Designing a minibinder against a DNA primase/nucleoside triphosphatase C-terminal domain-containing protein

The binder covers a largely nonpolar surface formed by helices and neighboring loops and strands, with prolines and arginines toward one end. This surface belongs to a DNA primase/nucleoside triphosphatase C-terminal domain-containing protein from Hyphomicrobium, and the sequence used may be just one domain of it.

Target sequence: MQALRNLQPRANSDDISWRIGIFAIERLRPDPNNWLAPSALWTEYSLWCRKKDVQPLPVANFLQKFDEAATILGVRKLRAGDEVGYARIAFKPTA

The starting design is a 70-residue minibinder that meets the target mainly through its second helix, where all the edits lie.

Starting sequence: PSRRAIREKMRTLRRELASYERKLADALARRRRARPGSPEYEAIDAEIDFAEFQIHFIQLQLEFADSALQ

Folding the sequences together gives this model.
């Protein structure tokens, strides 16, 4: 119950964090055999933003905010070669 | 999305939640019978960890859907 409230905006400046949490809930699903690179995650986020007619954050800003949301969602980061990615999540199928 | 669509999604999520709760209970029972430190125990432990992750994610999805109905 508390995890979603931790993502909700409490002031106007926090709307971006809540939006990233909503992106994760809408577009991601747990998958024990998958791993998402940060670039793939940002690409999906930017497409989701376009459908909602909002401008996406720059990739670095998005990833900083997503790491905060990932902690709340229980998403772990794992190293794959020289890059750290997001373990055990995949994108939901498009409708 | 319509309120009807949200309620239909919530029913689907509740069925999925119940399914993963059963998987978690079954895995916990199997872990009690497995030898600690064995490869079998570690595999079951990973199943438990993933089931808990899936349950947590579904619970957040249900919270979000419920808030949209308010």
């Amino acid at each position: 119950m508390q995890a979603l409230r931790n993502l909700q905006p409490r002031a106007n400046s926090d709307d971006i964090s809540w939006r990233i949490g909503i992106f994760a809930i809408e577009r991601l699903r747990p998958d024990p055999n998958n791993w998402l690179a940060p670039s793939a995650l940002w690409t999906e986020y930017s497409l989701w933003c376009r459908k909602k007619d909002v401008q996406p954050l720059p990739v670095a800003n998005f990833l900083q905010k997503f790491d905060e949301a990932a902690t709340i969602l229980g998403v772990r980061k794992l190293r794959a070669g020289d890059e750290v990615g997001y373990a055990r999540i995949a994108f939901k199928p498009t409708a | 999305p319509s309120r009807r669509a949200i309620r239909e999604k919530m029913r689907t999520l509740r069925r999925e939640l119940a399914s993963y709760e059963r998987k978690l209970a079954d895995a916990l029972a199997r872990r009690r019978r497995a030898r600690p430190g064995s490869p079998e125990y570690e595999a079951i432990d990973a199943e438990i960890d993933f089931a808990e992750f899936q349950i947590h994610f579904i619970q957040l999805q249900l919270e979000f859907a419920d808030s949209a109905l308010q």

Every structure and binding effect described here is computed rather than measured. Each variant is made from, and compared with, the working design, meaning the best design so far.

What happens with Phe53Gln, His56Ile and Phe57Ile together? Binder Phe53 rests against target Pro30, Gly74, Val75, Arg88 and Ile89. His56 touches target Leu73 and hydrogen-bonds to the Ile72 backbone, while Phe57 meets target Leu28, Pro30 and Leu73.

Result: The variant is predicted to bind far worse and cannot be placed reliably on the target. Stripping aromatic rings from a mostly nonpolar patch may be responsible, but no single edit can be blamed.

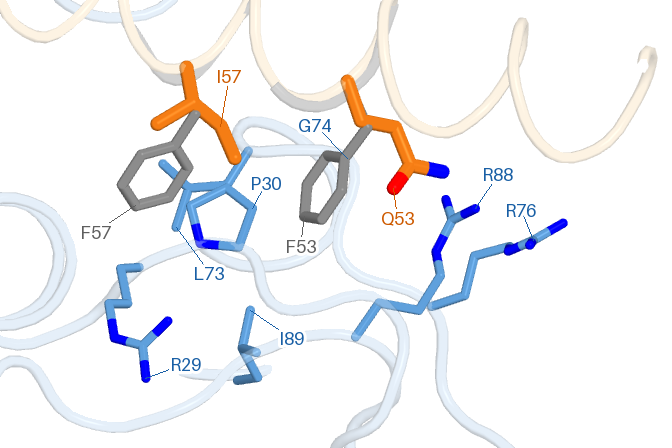
Phe53Gln and Phe57Ile overlaid on the earlier pose near target Pro30, Leu73 and Arg88, with old side chains gray, new ones orange and target residues blue. These views use one predicted model apiece and draw its polar contacts as dashes; some don't hold up in repeat predictions, and the text doesn't count them.

How does the design fare with Asp49Asn and Phe64Trp? Binder Asp49 forms salt bridges with target Arg76 and Arg88, and Phe64 lies against target Ile22 and Ile25.

Result: The modelled interface deteriorates sharply, leaving no dependable binding position. Asparagine lacks the charge that pairs with arginine, and tryptophan needs more room, so either could contribute.

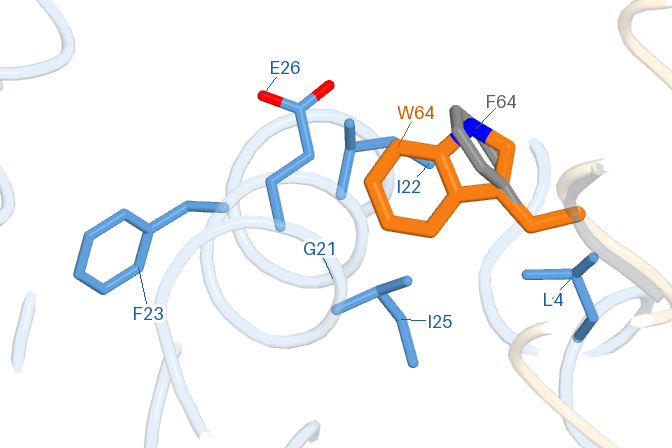
Phe64Trp overlaid on the earlier pose, beside target Gly21, Ile22 and Ile25.

What follows from Phe53Leu and Glu63Tyr? Binder Phe53 covers the patch around target Pro30 and Val75. Glu63 touches target Met1 and Leu4 and hydrogen-bonds to the Met1 backbone.

Result: The pair is predicted to impair binding severely. The binder's placement is too uncertain for contacts to explain why.

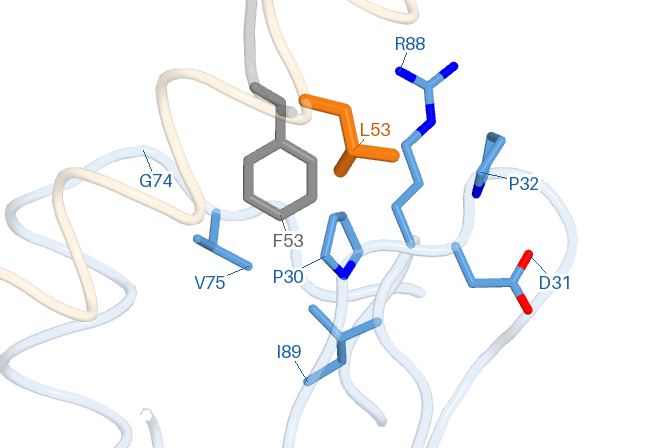
Phe53Leu with target Pro30, Val75 and Arg88.

What does Leu60Phe do alone? Binder Leu60, in the middle of the interface, touches target Ala3 and Leu73.

Result: This variant is predicted to bind more weakly, although the ring reaches target Leu4, Leu7, Gly21, Ile25 and Leu73. A rigid ring may fit between these helices less comfortably than leucine, so touching more residues need not help.

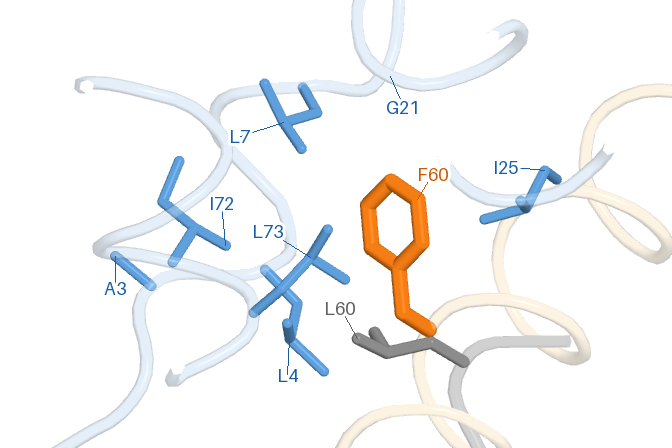
Leu60Phe among target Leu4, Leu7, Ile25 and Leu73.

What is the effect of Phe50Arg, Phe53Tyr and Glu63Tyr? Binder Phe50 lies on target Pro30, Asp31, Pro32 and Arg88. Phe53 shares target Pro30 and Arg88, and Glu63 sits by target Met1 and Leu4.

Result: Much weaker binding is predicted, with no trustworthy arrangement of the complex. The new arginine might repel target Arg88, though the tyrosines could matter too.

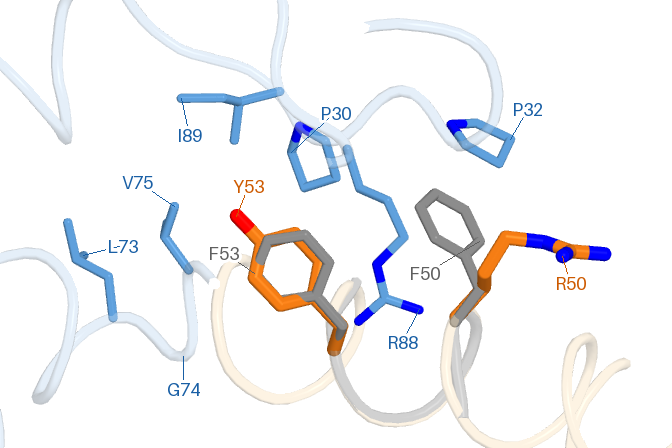
Phe53Tyr and Phe50Arg overlaid on the earlier pose, near target Pro30, Pro32 and Arg88.

How do the same positions respond to Phe50Ile, Phe53Glu and Glu63Phe? Both original rings contact target Pro30 and Arg88, while binder Glu63 meets the start of the target chain.

Result: The variant is predicted to bind far worse, and its position is unresolved. Burying a charge at position 53 is a plausible cost, but that edit is not isolated.

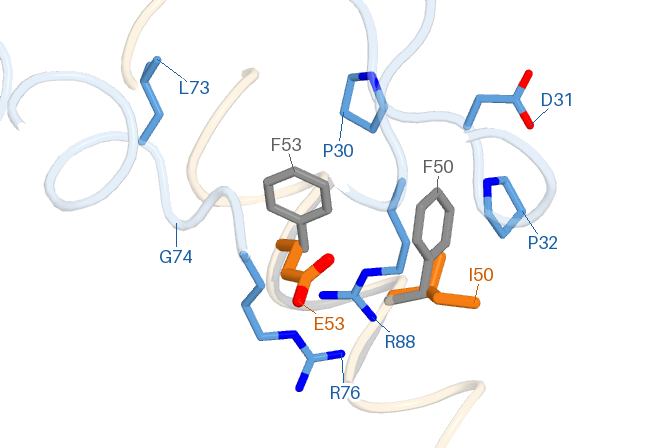
Phe53Glu and Phe50Ile overlaid on the earlier pose, near target Pro30, Gly74 and Arg88.

What comes of Ser67His? Binder Ser67, near the end of the second helix, has no consistent contact with the target.

Result: The edit is predicted to improve binding, and this variant replaces the starting sequence as the working design. His67 lies against target Trp18, probably because its ring spans a gap that serine cannot. Binder Phe57 also gains target Ile25, and Phe64 gains target Leu4 and Leu7.

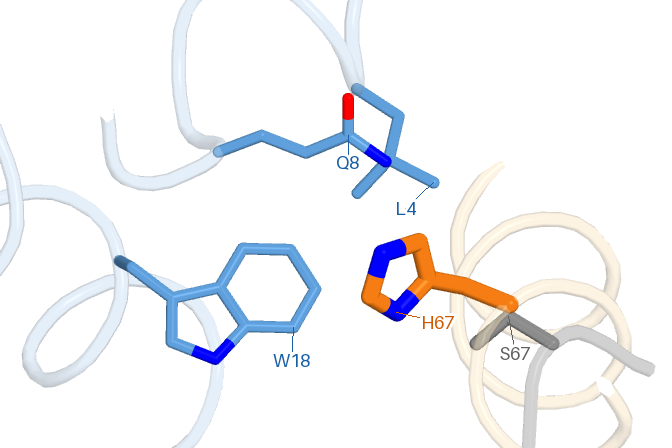
Ser67His with target Leu4, Gln8 and Trp18.

How does Phe50Trp affect the new working design? Binder Phe50 still touches target Arg88 and the loop from Pro30 to Pro32.

Result: The modelled interface deteriorates greatly, and no reliable complex emerges. The larger ring system may be too bulky for this proline-rich loop.

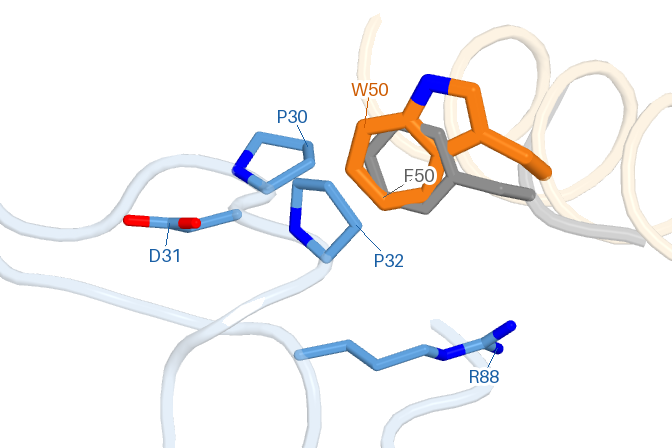
Phe50Trp beside target Pro30, Asp31, Pro32 and Arg88.

What about the same substitution further along, Phe57Trp? Binder Phe57 now contacts target Ile25, Leu28 and Pro30.

Result: Predicted binding is about the same, so the edit is not kept. Tryptophan retains target Leu28 and Pro30 and trades Ile25 for Leu73, Val75 and Ile89. This site seems to accommodate extra bulk without rewarding it.

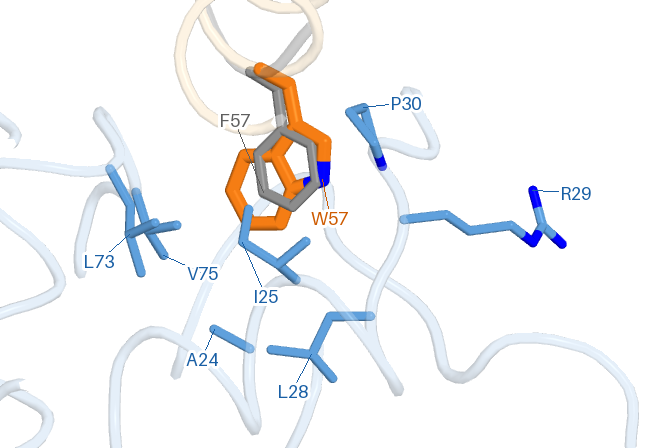
Phe57Trp among target Leu28, Pro30, Leu73 and Val75.

What does Phe64Ile do by itself? In the working design, binder Phe64 nestles among target Leu4, Leu7, Trp18, Gly21, Ile22 and Ile25.

Result: It is predicted to impair binding greatly, leaving the binder's placement in doubt. With the rest of the helix unchanged, the shorter, branched side chain may be unable to fill the space the ring leaves.

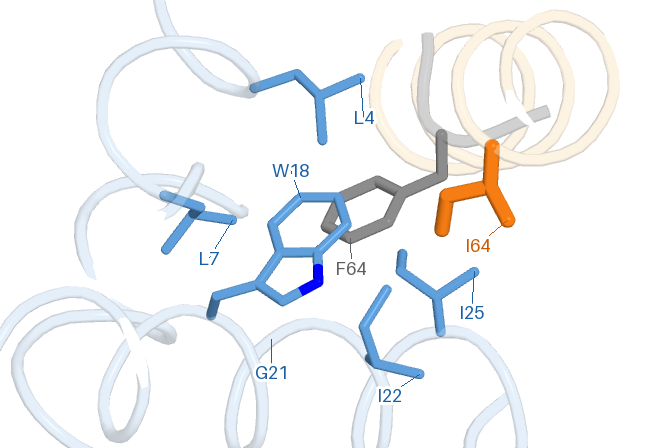
Phe64Ile with target Leu4, Trp18, Ile22 and Ile25.

What happens when Phe50Trp and Phe64Ile are combined? Binder Phe50 covers the target's Pro30 loop, and Phe64 the helical surface around target Ile22.

Result: This variant is also predicted to bind far worse, without a credible bound position. Neither edit appears to make up for the other.

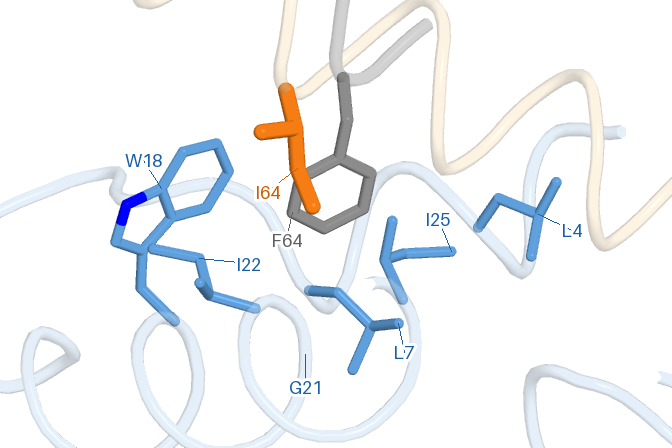
Phe64Ile in the paired variant, near target Leu7, Trp18 and Ile25.

How does Phe57Trp pair with Phe64Ile? Binder Phe57 touches target Ile25, Leu28 and Pro30, while Phe64 spans the target helices carrying Leu4 and Ile25.

Result: The pair is predicted to bind worse, though the loss is smaller than with Phe64Ile alone. Trp57 adds target Leu73 and Val75, Ile64 keeps only target Ile25, and binder Phe53 loses target Ile89. Binder Lys9 also moves away from the like-charged target Lys92. Broader packing at 57 may partly offset the loss at 64.

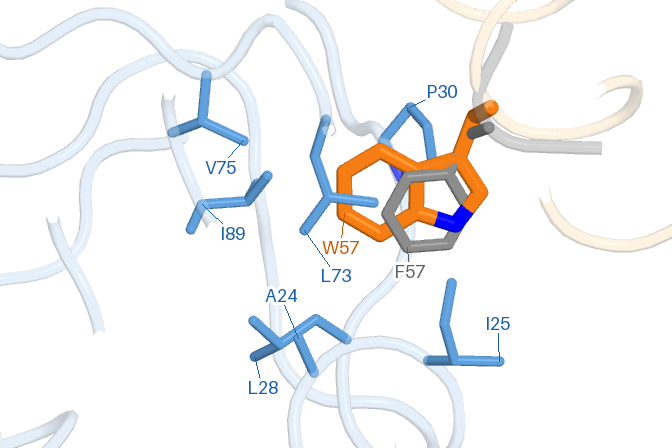
Phe57Trp in the paired variant, near target Ile25, Leu28, Pro30 and Val75.

What do Asp49Ser, Glu63Asp and Phe64Tyr do together? Binder Asp49 pairs with target Arg76 and Arg88, Glu63 touches target Leu4, and Phe64 occupies the nonpolar patch around target Ile22.

Result: They are predicted to impair binding severely, and the complex cannot be modelled with confidence. Lost salt bridges or a buried tyrosine hydroxyl are possible causes, but the effects cannot be separated.

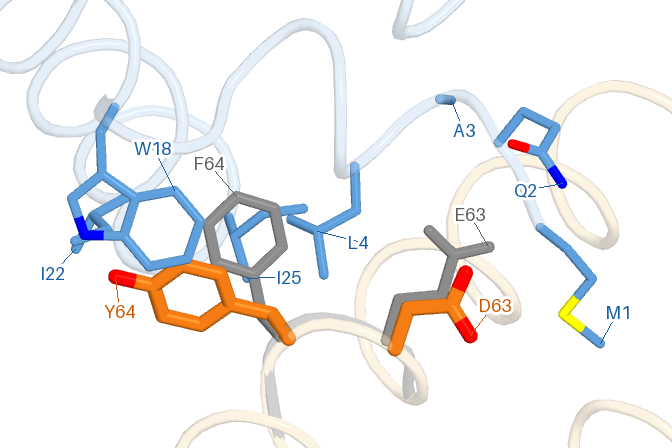
Phe64Tyr and Glu63Asp overlaid on the earlier pose, near target Leu4, Trp18 and Ile22.

What is the outcome of Phe50Leu, Phe53Met and Phe64Ile? Binder Phe50 and Phe53 cover the region around target Pro30 and Arg88, and Phe64 reaches from target Leu4 across to Ile25.

Result: The variant is predicted to bind more tightly and becomes the working design. Leu50 touches target Pro32, Met53 meets target Pro30, Val75 and Arg88, and Ile64 contacts target Trp18, Ile22 and Ile25. Binder Phe57 gains target Val75, and Leu60 gains target Gly21 and Ile25. Binder His56 loses its hydrogen bond to target Ile72, and Lys9 no longer sits near target Lys92.

Since Phe64Ile alone is so unfavorable in the predictions, context evidently matters. Smaller nonpolar side chains at both ends may let the middle of the helix settle closer, though no one edit earns the credit.

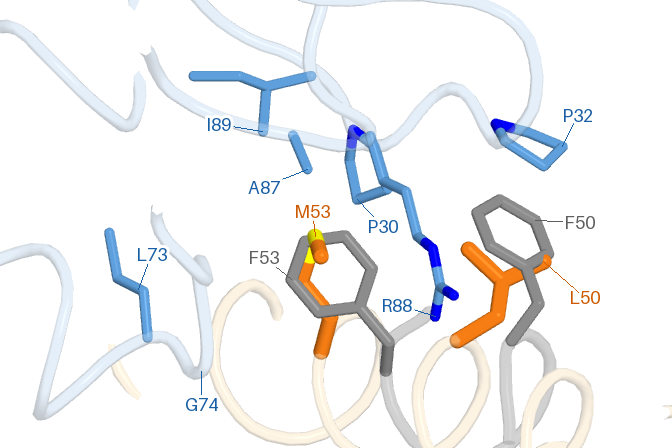
Phe53Met and Phe50Leu with target Pro30, Pro32 and Arg88.

What changes with Gln61Glu and Glu63Leu? Binder Gln61 rests on target Ile25, and Glu63 now only grazes target Trp18.

Result: The modelled interface improves, and both edits are carried forward. Glu61 stays on target Ile25, while Leu63 contacts target Leu4, Arg5, Gln8 and Trp18. Binder Gln59 gains target Leu4, and His67 gains target Gln8. Leucine plausibly suits this partly nonpolar spot better than a charged group, but its contribution is not isolated.

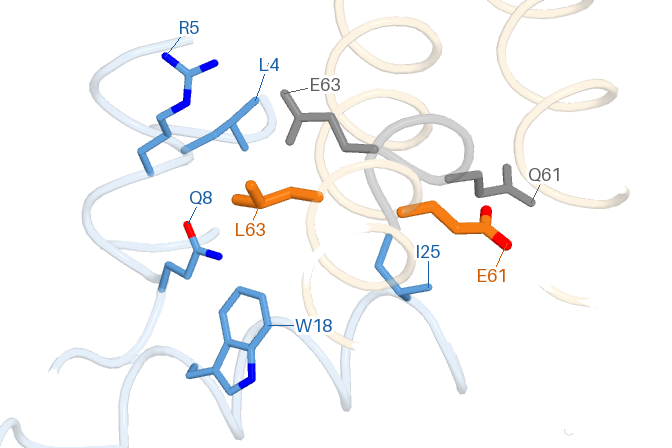
Glu63Leu and Gln61Glu with target Leu4, Arg5, Gln8, Trp18 and Ile25.

How does Leu60Thr fare? Binder Leu60 now sits among target Leu4, Leu7, Gly21, Ile25 and Leu73.

Result: The variant is predicted to bind worse, so leucine stays. Threonine reaches only target Ile25 and Leu73. Binder Gln59 loses target Leu4, and Leu63 loses target Arg5 and Gln8. Threonine is probably too short and polar for this hollow.

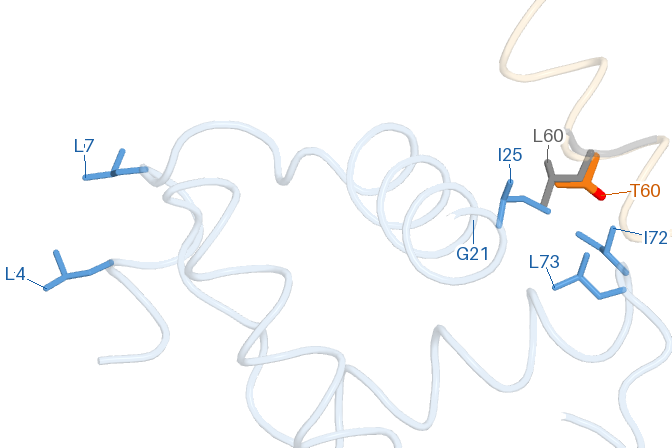
Leu60Thr among target Leu4, Leu7, Ile25 and Leu73.

The best design overall carries Phe50Leu, Phe53Met, Gln61Glu, Glu63Leu, Phe64Ile and Ser67His. It is predicted to bind far better than the starting design, and its interface is modelled with confidence.

Final sequence: PSRRAIREKMRTLRRELASYERKLADALARRRRARPGSPEYEAIDAEIDLAEMQIHFIQLELLIADHALQ

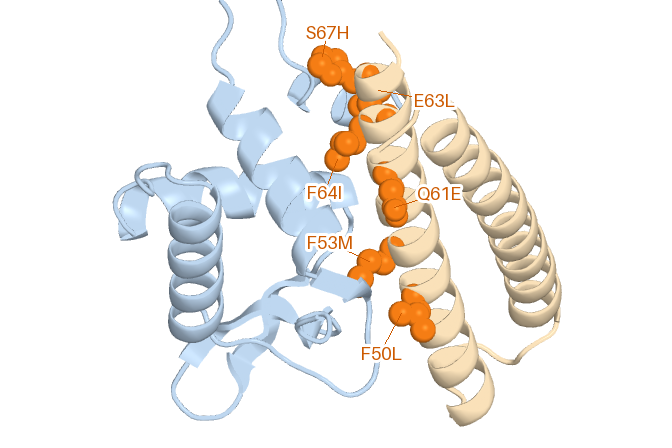
The whole final complex, with the target pale blue, the binder pale orange and side chains that differ from the start as orange spheres.

For this target, the predictions favor a helix with a continuous, mostly nonpolar face. At its center, binder position 60 does best with leucine, against target Leu4, Leu7, Gly21, Ile25 and Leu73. Position 57 accepts phenylalanine or tryptophan over target Leu28 and Pro30. On either side, binder Leu50 and Met53 on the proline loop and Ile64 by target Trp18, Ile22 and Ile25 are favored as a set.

At one edge, the predictions favor binder His67 against target Trp18, along with Leu63 and Glu61 as a pair. At the other, binder Asp49 keeps a salt bridge to target Arg76, and the backbone of binder Ala46 hydrogen-bonds to target Arg88. Retaining that negative charge looks prudent, although it is only ever removed alongside other edits.

The predictions disfavor tryptophan at binder position 50, phenylalanine or threonine at 60, and isoleucine at 64 without its companion edits. Polar replacements at 53 also look risky, though that evidence comes only from combined edits. Overall, side chains that fit together along the helix appear to count for more than size at any one position.